User: What surface of the target does this antibody Fv cover? The target is a (S)-ureidoglycine aminohydrolase cupin domain-containing protein from Actinomycetes, possibly just one domain of it.

Target sequence: MTDHLLAPNAVLQGADVALADNPLAPEDVVAGSPRSGIVSLAAVGDTEVGVWELGVGVVQDTEVDEAFVVLSGEATVDFADGTPSLELRAGSIGRLAAGARTTWTVRETLRKVYVA

Starting Fv: VH: QVQLKQSGPGLVQPSQSLSITCTVSGFSLTDARIHWVRQSPGKGLEWLGVIFADGSEIYNTPFTSRLSINKDNSKSQVFFKMNSLQSNDTAIYYCAREEKSERGGLDYWGQGTLVTVSA VL: DILLTQSPVILSVSPGERVSFSCRASQSVTNYLHWYQQRTNGSPRLLIKYASTLVDGIPSRFSGSGSGTDFTLSINSVESEDIADYYCQQSKGLLFTFGAGTKLELK

In silico complex, binder last:
Amino acid sequence: MTDHLLAPNAVLQGADVALADNPLAPEDVVAGSPRSGIVSLAAVGDTEVGVWELGVGVVQDTEVDEAFVVLSGEATVDFADGTPSLELRAGSIGRLAAGARTTWTVRETLRKVYVA
Amino acid sequence: QVQLKQSGPGLVQPSQSLSITCTVSGFSLTDARIHWVRQSPGKGLEWLGVIFADGSEIYNTPFTSRLSINKDNSKSQVFFKMNSLQSNDTAIYYCAREEKSERGGLDYWGQGTLVTVSA
Amino acid sequence: DILLTQSPVILSVSPGERVSFSCRASQSVTNYLHWYQQRTNGSPRLLIKYASTLVDGIPSRFSGSGSGTDFTLSINSVESEDIADYYCQQSKGLLFTFGAGTKLELK
Repeated sequence: MTDHLLAPNAVLQGADVALADNPLAPEDVVAGSPRSGIVSLAAVGDTEVGVWELGVGVVQDTEVDEAFVVLSGEATVDFADGTPSLELRAGSIGRLAAGARTTWTVRETLRKVYVA
Repeated sequence: QVQLKQSGPGLVQPSQSLSITCTVSGFSLTDARIHWVRQSPGKGLEWLGVIFADGSEIYNTPFTSRLSINKDNSKSQVFFKMNSLQSNDTAIYYCAREEKSERGGLDYWGQGTLVTVSA
Repeated sequence: DILLTQSPVILSVSPGERVSFSCRASQSVTNYLHWYQQRTNGSPRLLIKYASTLVDGIPSRFSGSGSGTDFTLSINSVESEDIADYYCQQSKGLLFTFGAGTKLELK
């Protein structure tokens, strides 16, 4: 309850938020040696607001229901089911459906704010 | 004016290493990705790998175990090293620029370095 | 890997004729398909990016079209300086691939 980094009536600069290591399962790393980081900032109602980062490389994932805003970086998200790919850059606002099987091709370390 | 300049041609003995330096001017290595491509009569143009603006590297699968790409941003230099060369590695080796965040192909190329692996 | 198949292997034409070069991808690359010219003893030169965008400084007789898997480079009136090899390349994936090329020669 006291471990939220973003207090009510306060602000953080998302680019400056320190992230904890988010180890990737080796079987999910398709190319390169990307590193991932994550931190939860606040609970707002039933949702979590946090910051997530993924370095240059190719990573597979299974998604949760989330909306996000990209702060920086460049990546493509491909979907196993043939859904058209997402092209992400600073300012992109996106949505991912729970259970979506994705491949993230990161060309510049991608940092995003998520709500999930 | 963007320019990529490669170290000169090389004669390499079998099983030895190849090293090529690509010196860039007219742009910063922090604003670009540098790709390496080789060309031979038998295989045409073959993409070898890339070093990204942040220094991360991705290699084509057959070369993962024997290729390394590094750079020094302050010297505007990219270093290509490939180990365990054989005769079928004889080719012209190029460095080429991709502008960061463009994905518009390779807009400037080095002059090429002819590498001959002796029998 | 995304395979690019170029055809024909050789195009033989007279000056002033229109020519077209074909490139087919093994899976969709959307518009991340680029065309290069390589003259004898030269490095590749980017002509067309994003399937159809003419690069600054390239003569307007060059044009590109297509998206997805089928792409065409055209020269509407061939000049002698256009004698070269022509390659397509995709940047959809992190691993770039090139076509095998088409040689343009004069009759």

Advisor: It covers several strands and neighboring loops, where small hydrophobic side chains lie alongside acidic residues and an arginine. The structures and binding effects described here all come from prediction rather than measurement. Antibody residues are marked heavy or light, and all others belong to the target. Numbering runs sequentially along each chain, without an antibody scheme.

User: What does light K92→R do?

Advisor: Predicted affinity increases, and this variant becomes the working design. In CDR-L3, the lysine forms a salt bridge with target D78. Arginine keeps that bridge and adds a hydrogen bond to S85, plausibly because its broad guanidinium group can reach both partners. The gain comes despite heavy I58 losing contact with target A31.

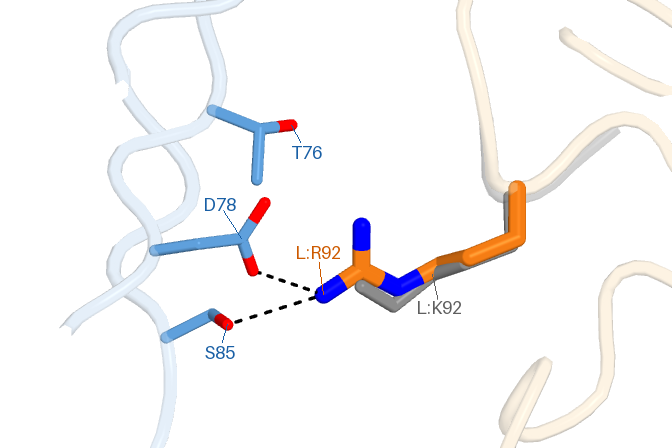
Light K92→R is shown near target T76, D78 and S85, with the old side chain gray, the new one orange and target residues blue. The close-ups each come from a single predicted structure, whose polar contacts are dashed; the text counts only contacts that most of the models share.

User: And light L94→Y, in the same loop?

Advisor: It scores far above the working design and is carried forward. Leucine rests against target G57, V58 and T105, whereas tyrosine keeps V58 and reaches the loop residues V30 and A31. A broad ring may suit these small hydrophobic side chains, though the benefit could also come from removing leucine.

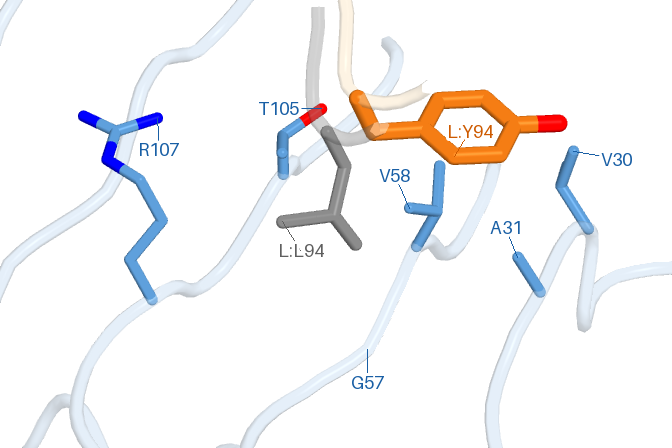
Light L94→Y is shown among target V30, A31, G57, V58 and T105.

User: How does heavy F52→I + heavy S56→E + heavy R103→S fare?

Advisor: Predicted binding is greatly reduced, so the working design stands. Beforehand, in CDR-H2, heavy F52 lies against target V56 and R107, and heavy S56 against V56. Heavy R103, in CDR-H3, forms a salt bridge with target E87, hydrogen-bonds to T76 and lies against R107 despite their like charges. The variant cannot be placed reliably on the target, so its contacts are unknown, and no single replacement can take the blame.

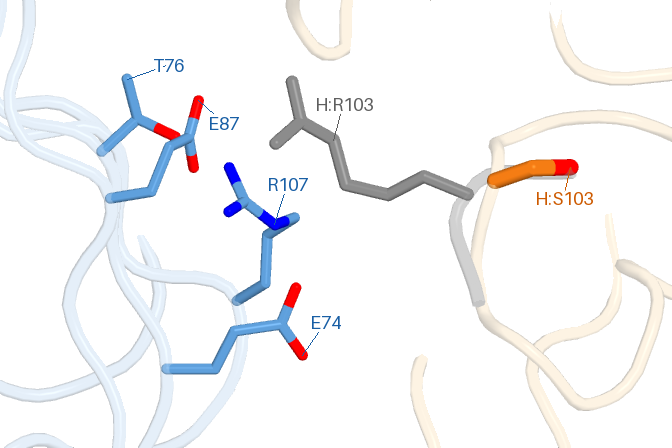
Heavy R103→S is shown near target E74, T76, E87 and R107, with the variant laid onto the earlier design's pose.

User: What happens with light Y94→A?

Advisor: Predicted binding is essentially unchanged, and tyrosine stays. Alanine gives up the ring's packing against target V30, A31 and V58, and only grazes V58 and T105. This suggests that the ring's contacts are dispensable, and that the earlier gain may owe more to leucine's departure.

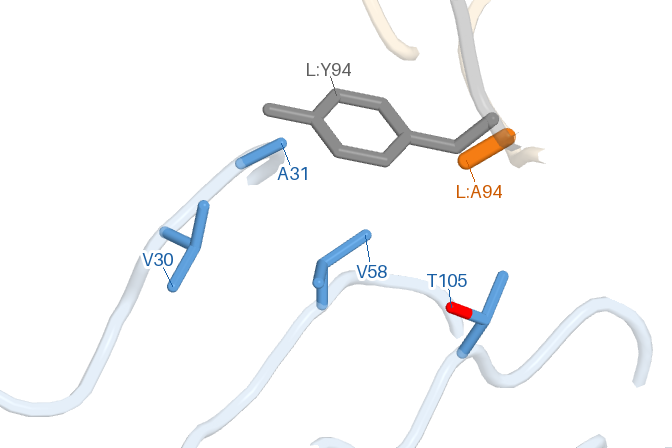
Light Y94→A is shown beside target V30, A31, V58 and T105.

User: What about heavy D54→E + heavy S101→G + light Y94→H?

Advisor: This combination ranks higher, and all three replacements enter the working design. Heavy D54, in CDR-H2, only brushes target V56 and T109. Glutamate, one methylene longer, settles against E108 and T109 and hydrogen-bonds to T109, including its backbone. Heavy S101, in CDR-H3, has only faint contact with target E74 and E108 at this stage, and glycine just skims E74. Light H94 keeps target V58 but lets go of V30 and A31. The glutamate's new bonds are an attractive explanation, but its effect is not separated from the others.

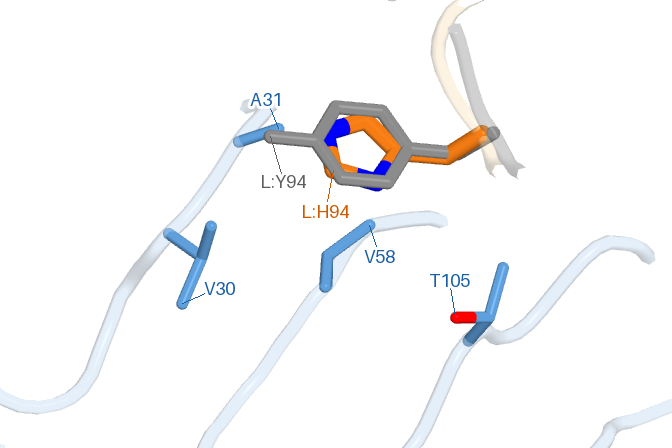
Light Y94→H is shown with target V30, A31, V58 and T105.

User: How does heavy R103→N compare?

Advisor: Predicted affinity decreases, so arginine is retained. Asparagine makes no lasting contact with the target, giving up the salt bridge to E87, the hydrogen bond to T76 and the packing against R107. Arginine's reach and charge seem to be worth any repulsion from target R107.

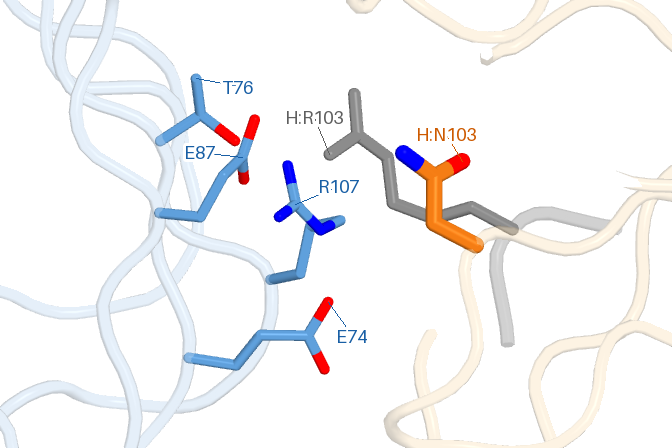
Heavy R103→N is shown near target E74, T76, E87 and R107.

User: And heavy F52→I on its own?

Advisor: It is predicted to destabilize the complex severely and is dropped. Phenylalanine contacts both target V56 and R107, while isoleucine holds only V56. A flat aromatic face can lie along an arginine and attract its positive charge, which may be what the branched aliphatic side chain lacks. This replacement alone is enough for a large loss, without the others that accompany it earlier.

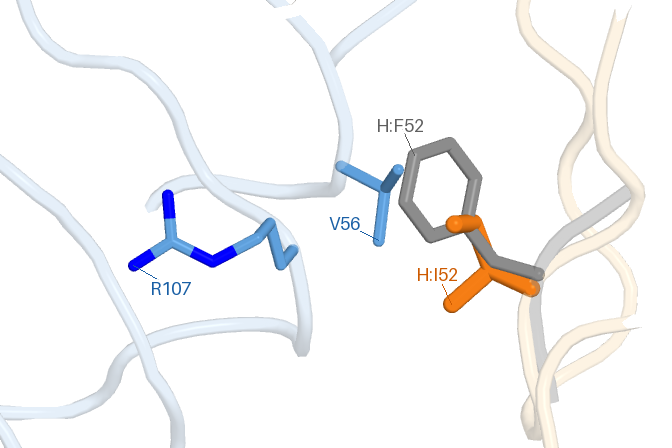
Heavy F52→I is shown beside target V56 and R107.

User: What does heavy F52→L give?

Advisor: This variant scores far below the working design, which keeps phenylalanine. In place of the ring's defined seat against target V56 and R107, there is no dependable bound arrangement to inspect. Together with isoleucine, leucine suggests that hydrophobicity alone is insufficient here.

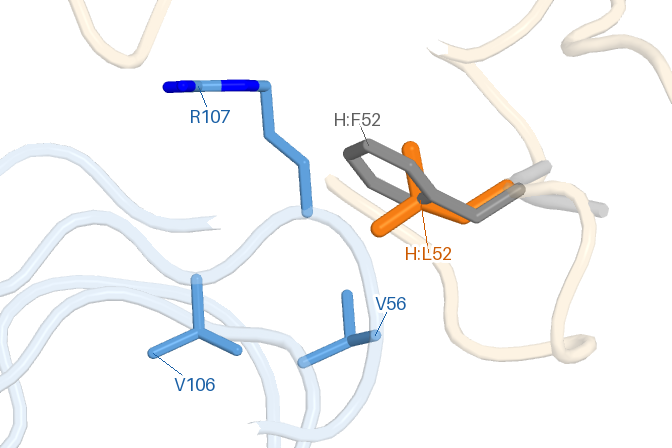
Heavy F52→L is shown near target V56, V106 and R107, with the variant superimposed on the earlier design's pose.

User: What is the effect of light H94→L?

Advisor: Predicted binding is reduced, and histidine remains. Leucine keeps histidine's contact with target V58 and adds T105, so touching more residues does not guarantee a benefit. Elsewhere, heavy K100 in CDR-H3 loses the salt bridge it makes with target E108 in the working design, although that need not be the cause.

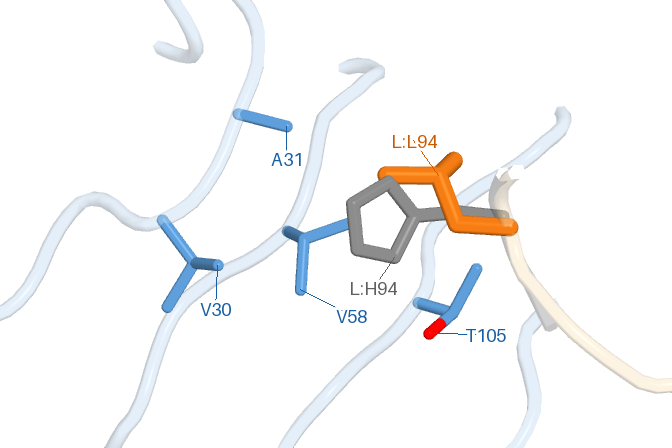
Light H94→L is shown among target V30, A31, V58 and T105.

User: How about heavy S56→I + heavy K100→L + heavy G101→R?

Advisor: The variant ranks lower, and none of its replacements is kept. Heavy I56 sits against target V56, as serine does. Heavy L100 still touches target E108 but cannot form lysine's salt bridge, while heavy R101 makes its own bridge to E108 in place of glycine's faint contact with E74. Heavy I58 also gains contact with target A31. Moving the positive charge along the loop may be an unequal trade, but the three effects cannot be disentangled.

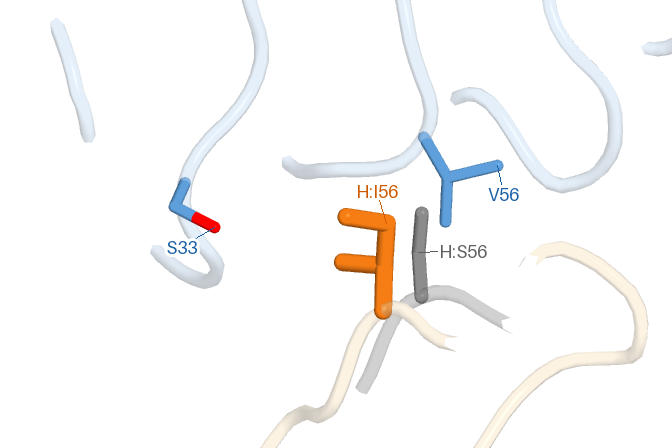
Heavy S56→I is shown next to target S33 and V56.

User: What follows from light R92→T?

Advisor: Predicted affinity decreases, so the working design keeps arginine. The salt bridge to target D78 and the hydrogen bond to S85 both disappear, and threonine finds no stable partner. Since lysine also bridges to D78, this position appears to favor a long, positively charged side chain.

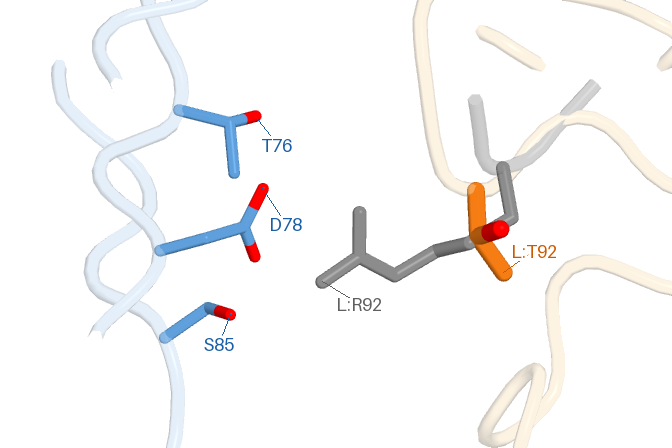
Light R92→T is shown with target T76, D78 and S85.

User: And heavy F52→P + heavy G101→M + light Y32→N?

Advisor: Together they are predicted to destabilize the complex greatly, and they are set aside. In the working design, heavy F52 rests on target V56 and R107, heavy G101 skims E74, and light Y32 in CDR-L1 grazes E87. The variant has no trustworthy placement from which to read new contacts. Losing the phenylalanine ring is a likely contributor, given the single replacements there, but the other changes may also matter.

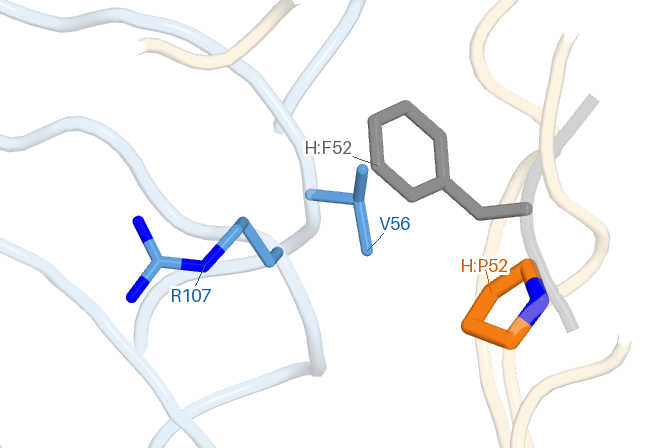
Heavy F52→P is shown beside target V56 and R107.

User: What does heavy E57→S do?

Advisor: It ranks about level with the working design and is not adopted. Both glutamate and serine at this CDR-H2 position only brush target G32, which suggests that the charge contributes little. Neighboring heavy I58 gains packing against target A31 without an evident benefit.

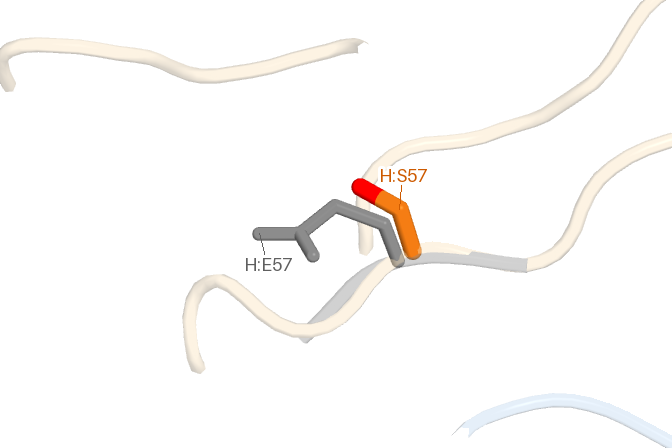
Heavy E57→S is shown with no target residue close enough to be drawn.

User: How does light H94→I fare?

Advisor: Predicted binding is about unchanged, so histidine stays. Isoleucine keeps target V58 and adds G57 and T105. Heavy I58 gains contact with target G32, and heavy K100 loses its salt bridge to E108. Leucine at light 94 makes similar contacts and loses the same bridge, yet ranks lower than histidine. The contacts do not explain that difference.

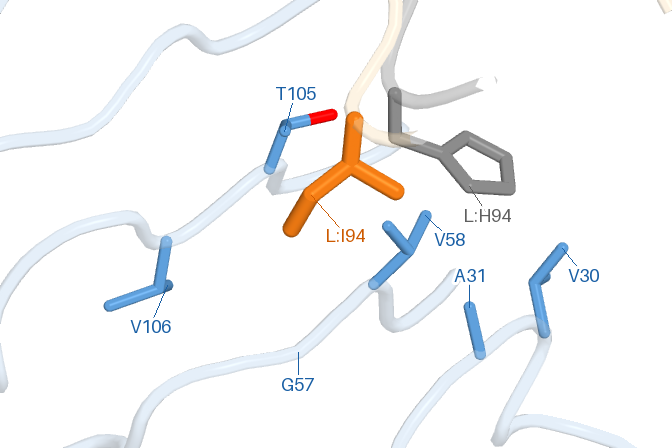
Light H94→I is shown among target V30, A31, G57, V58, T105 and V106.

User: And heavy I58→L?

Advisor: Predicted affinity holds roughly steady, and the working design is left as it is. Isoleucine, in CDR-H2, lightly touches target A31, G32, G57 and V58, while leucine sits more firmly against A31. Contact with A31 comes and goes across these variants without tracking their outcomes, so it seems peripheral.

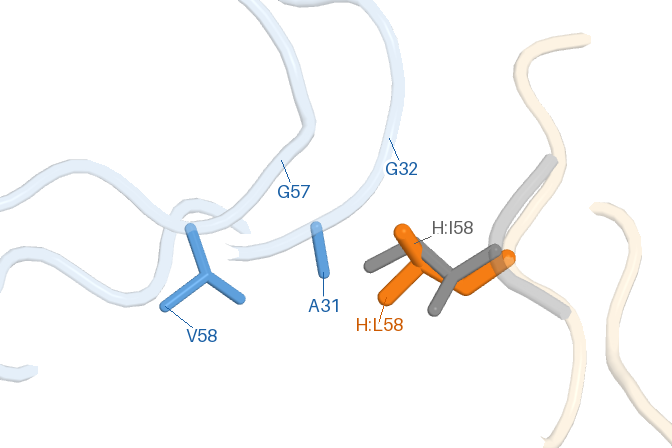
Heavy I58→L is shown near target A31, G32, G57 and V58.

User: Which design is best overall?

Advisor: The working design, carrying heavy D54→E + heavy S101→G + light K92→R + light L94→H relative to the start. It ranks far higher than the starting Fv, and its interface is predicted with confidence.

Final Fv: VH: QVQLKQSGPGLVQPSQSLSITCTVSGFSLTDARIHWVRQSPGKGLEWLGVIFAEGSEIYNTPFTSRLSINKDNSKSQVFFKMNSLQSNDTAIYYCAREEKGERGGLDYWGQGTLVTVSA VL: DILLTQSPVILSVSPGERVSFSCRASQSVTNYLHWYQQRTNGSPRLLIKYASTLVDGIPSRFSGSGSGTDFTLSINSVESEDIADYYCQQSRGHLFTFGAGTKLELK

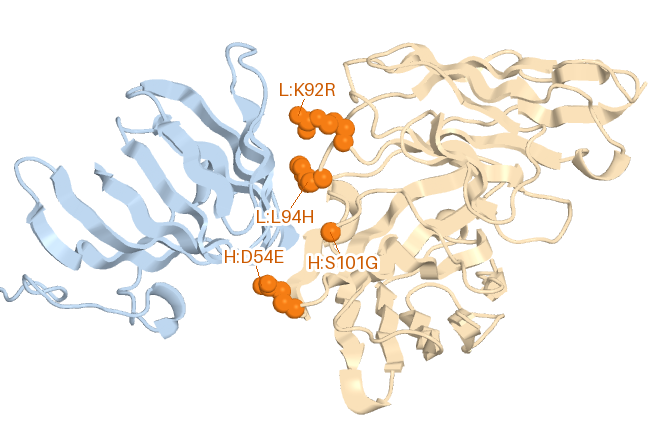
The whole final complex is shown with the target pale blue, the binder pale orange and the side chains that differ from the start as orange spheres.

User: What does this target want from a binder?

Advisor: The predictions most strongly favor an aromatic ring at heavy 52, where phenylalanine meets target V56 and R107. They also favor long, positive side chains facing acidic residues: arginine at heavy 103 for target E87 and nearby T76, and arginine at light 92 for D78 and nearby S85.

Heavy R33 bridges to target E74 and E108, and heavy K100 to E108, though neither is tested alone. Heavy E54, hydrogen-bonded to target T109, is favored as part of a combination with heavy G101 and light H94. Light 94, beside target V58, accepts varied side chains, with alanine comparable to tyrosine and isoleucine to histidine. Heavy 57 and 58 tolerate the replacements tried.

For predicted binding, the things to avoid are aliphatic side chains at heavy 52, short neutral ones at heavy 103 or light 92, and leucine at light 94.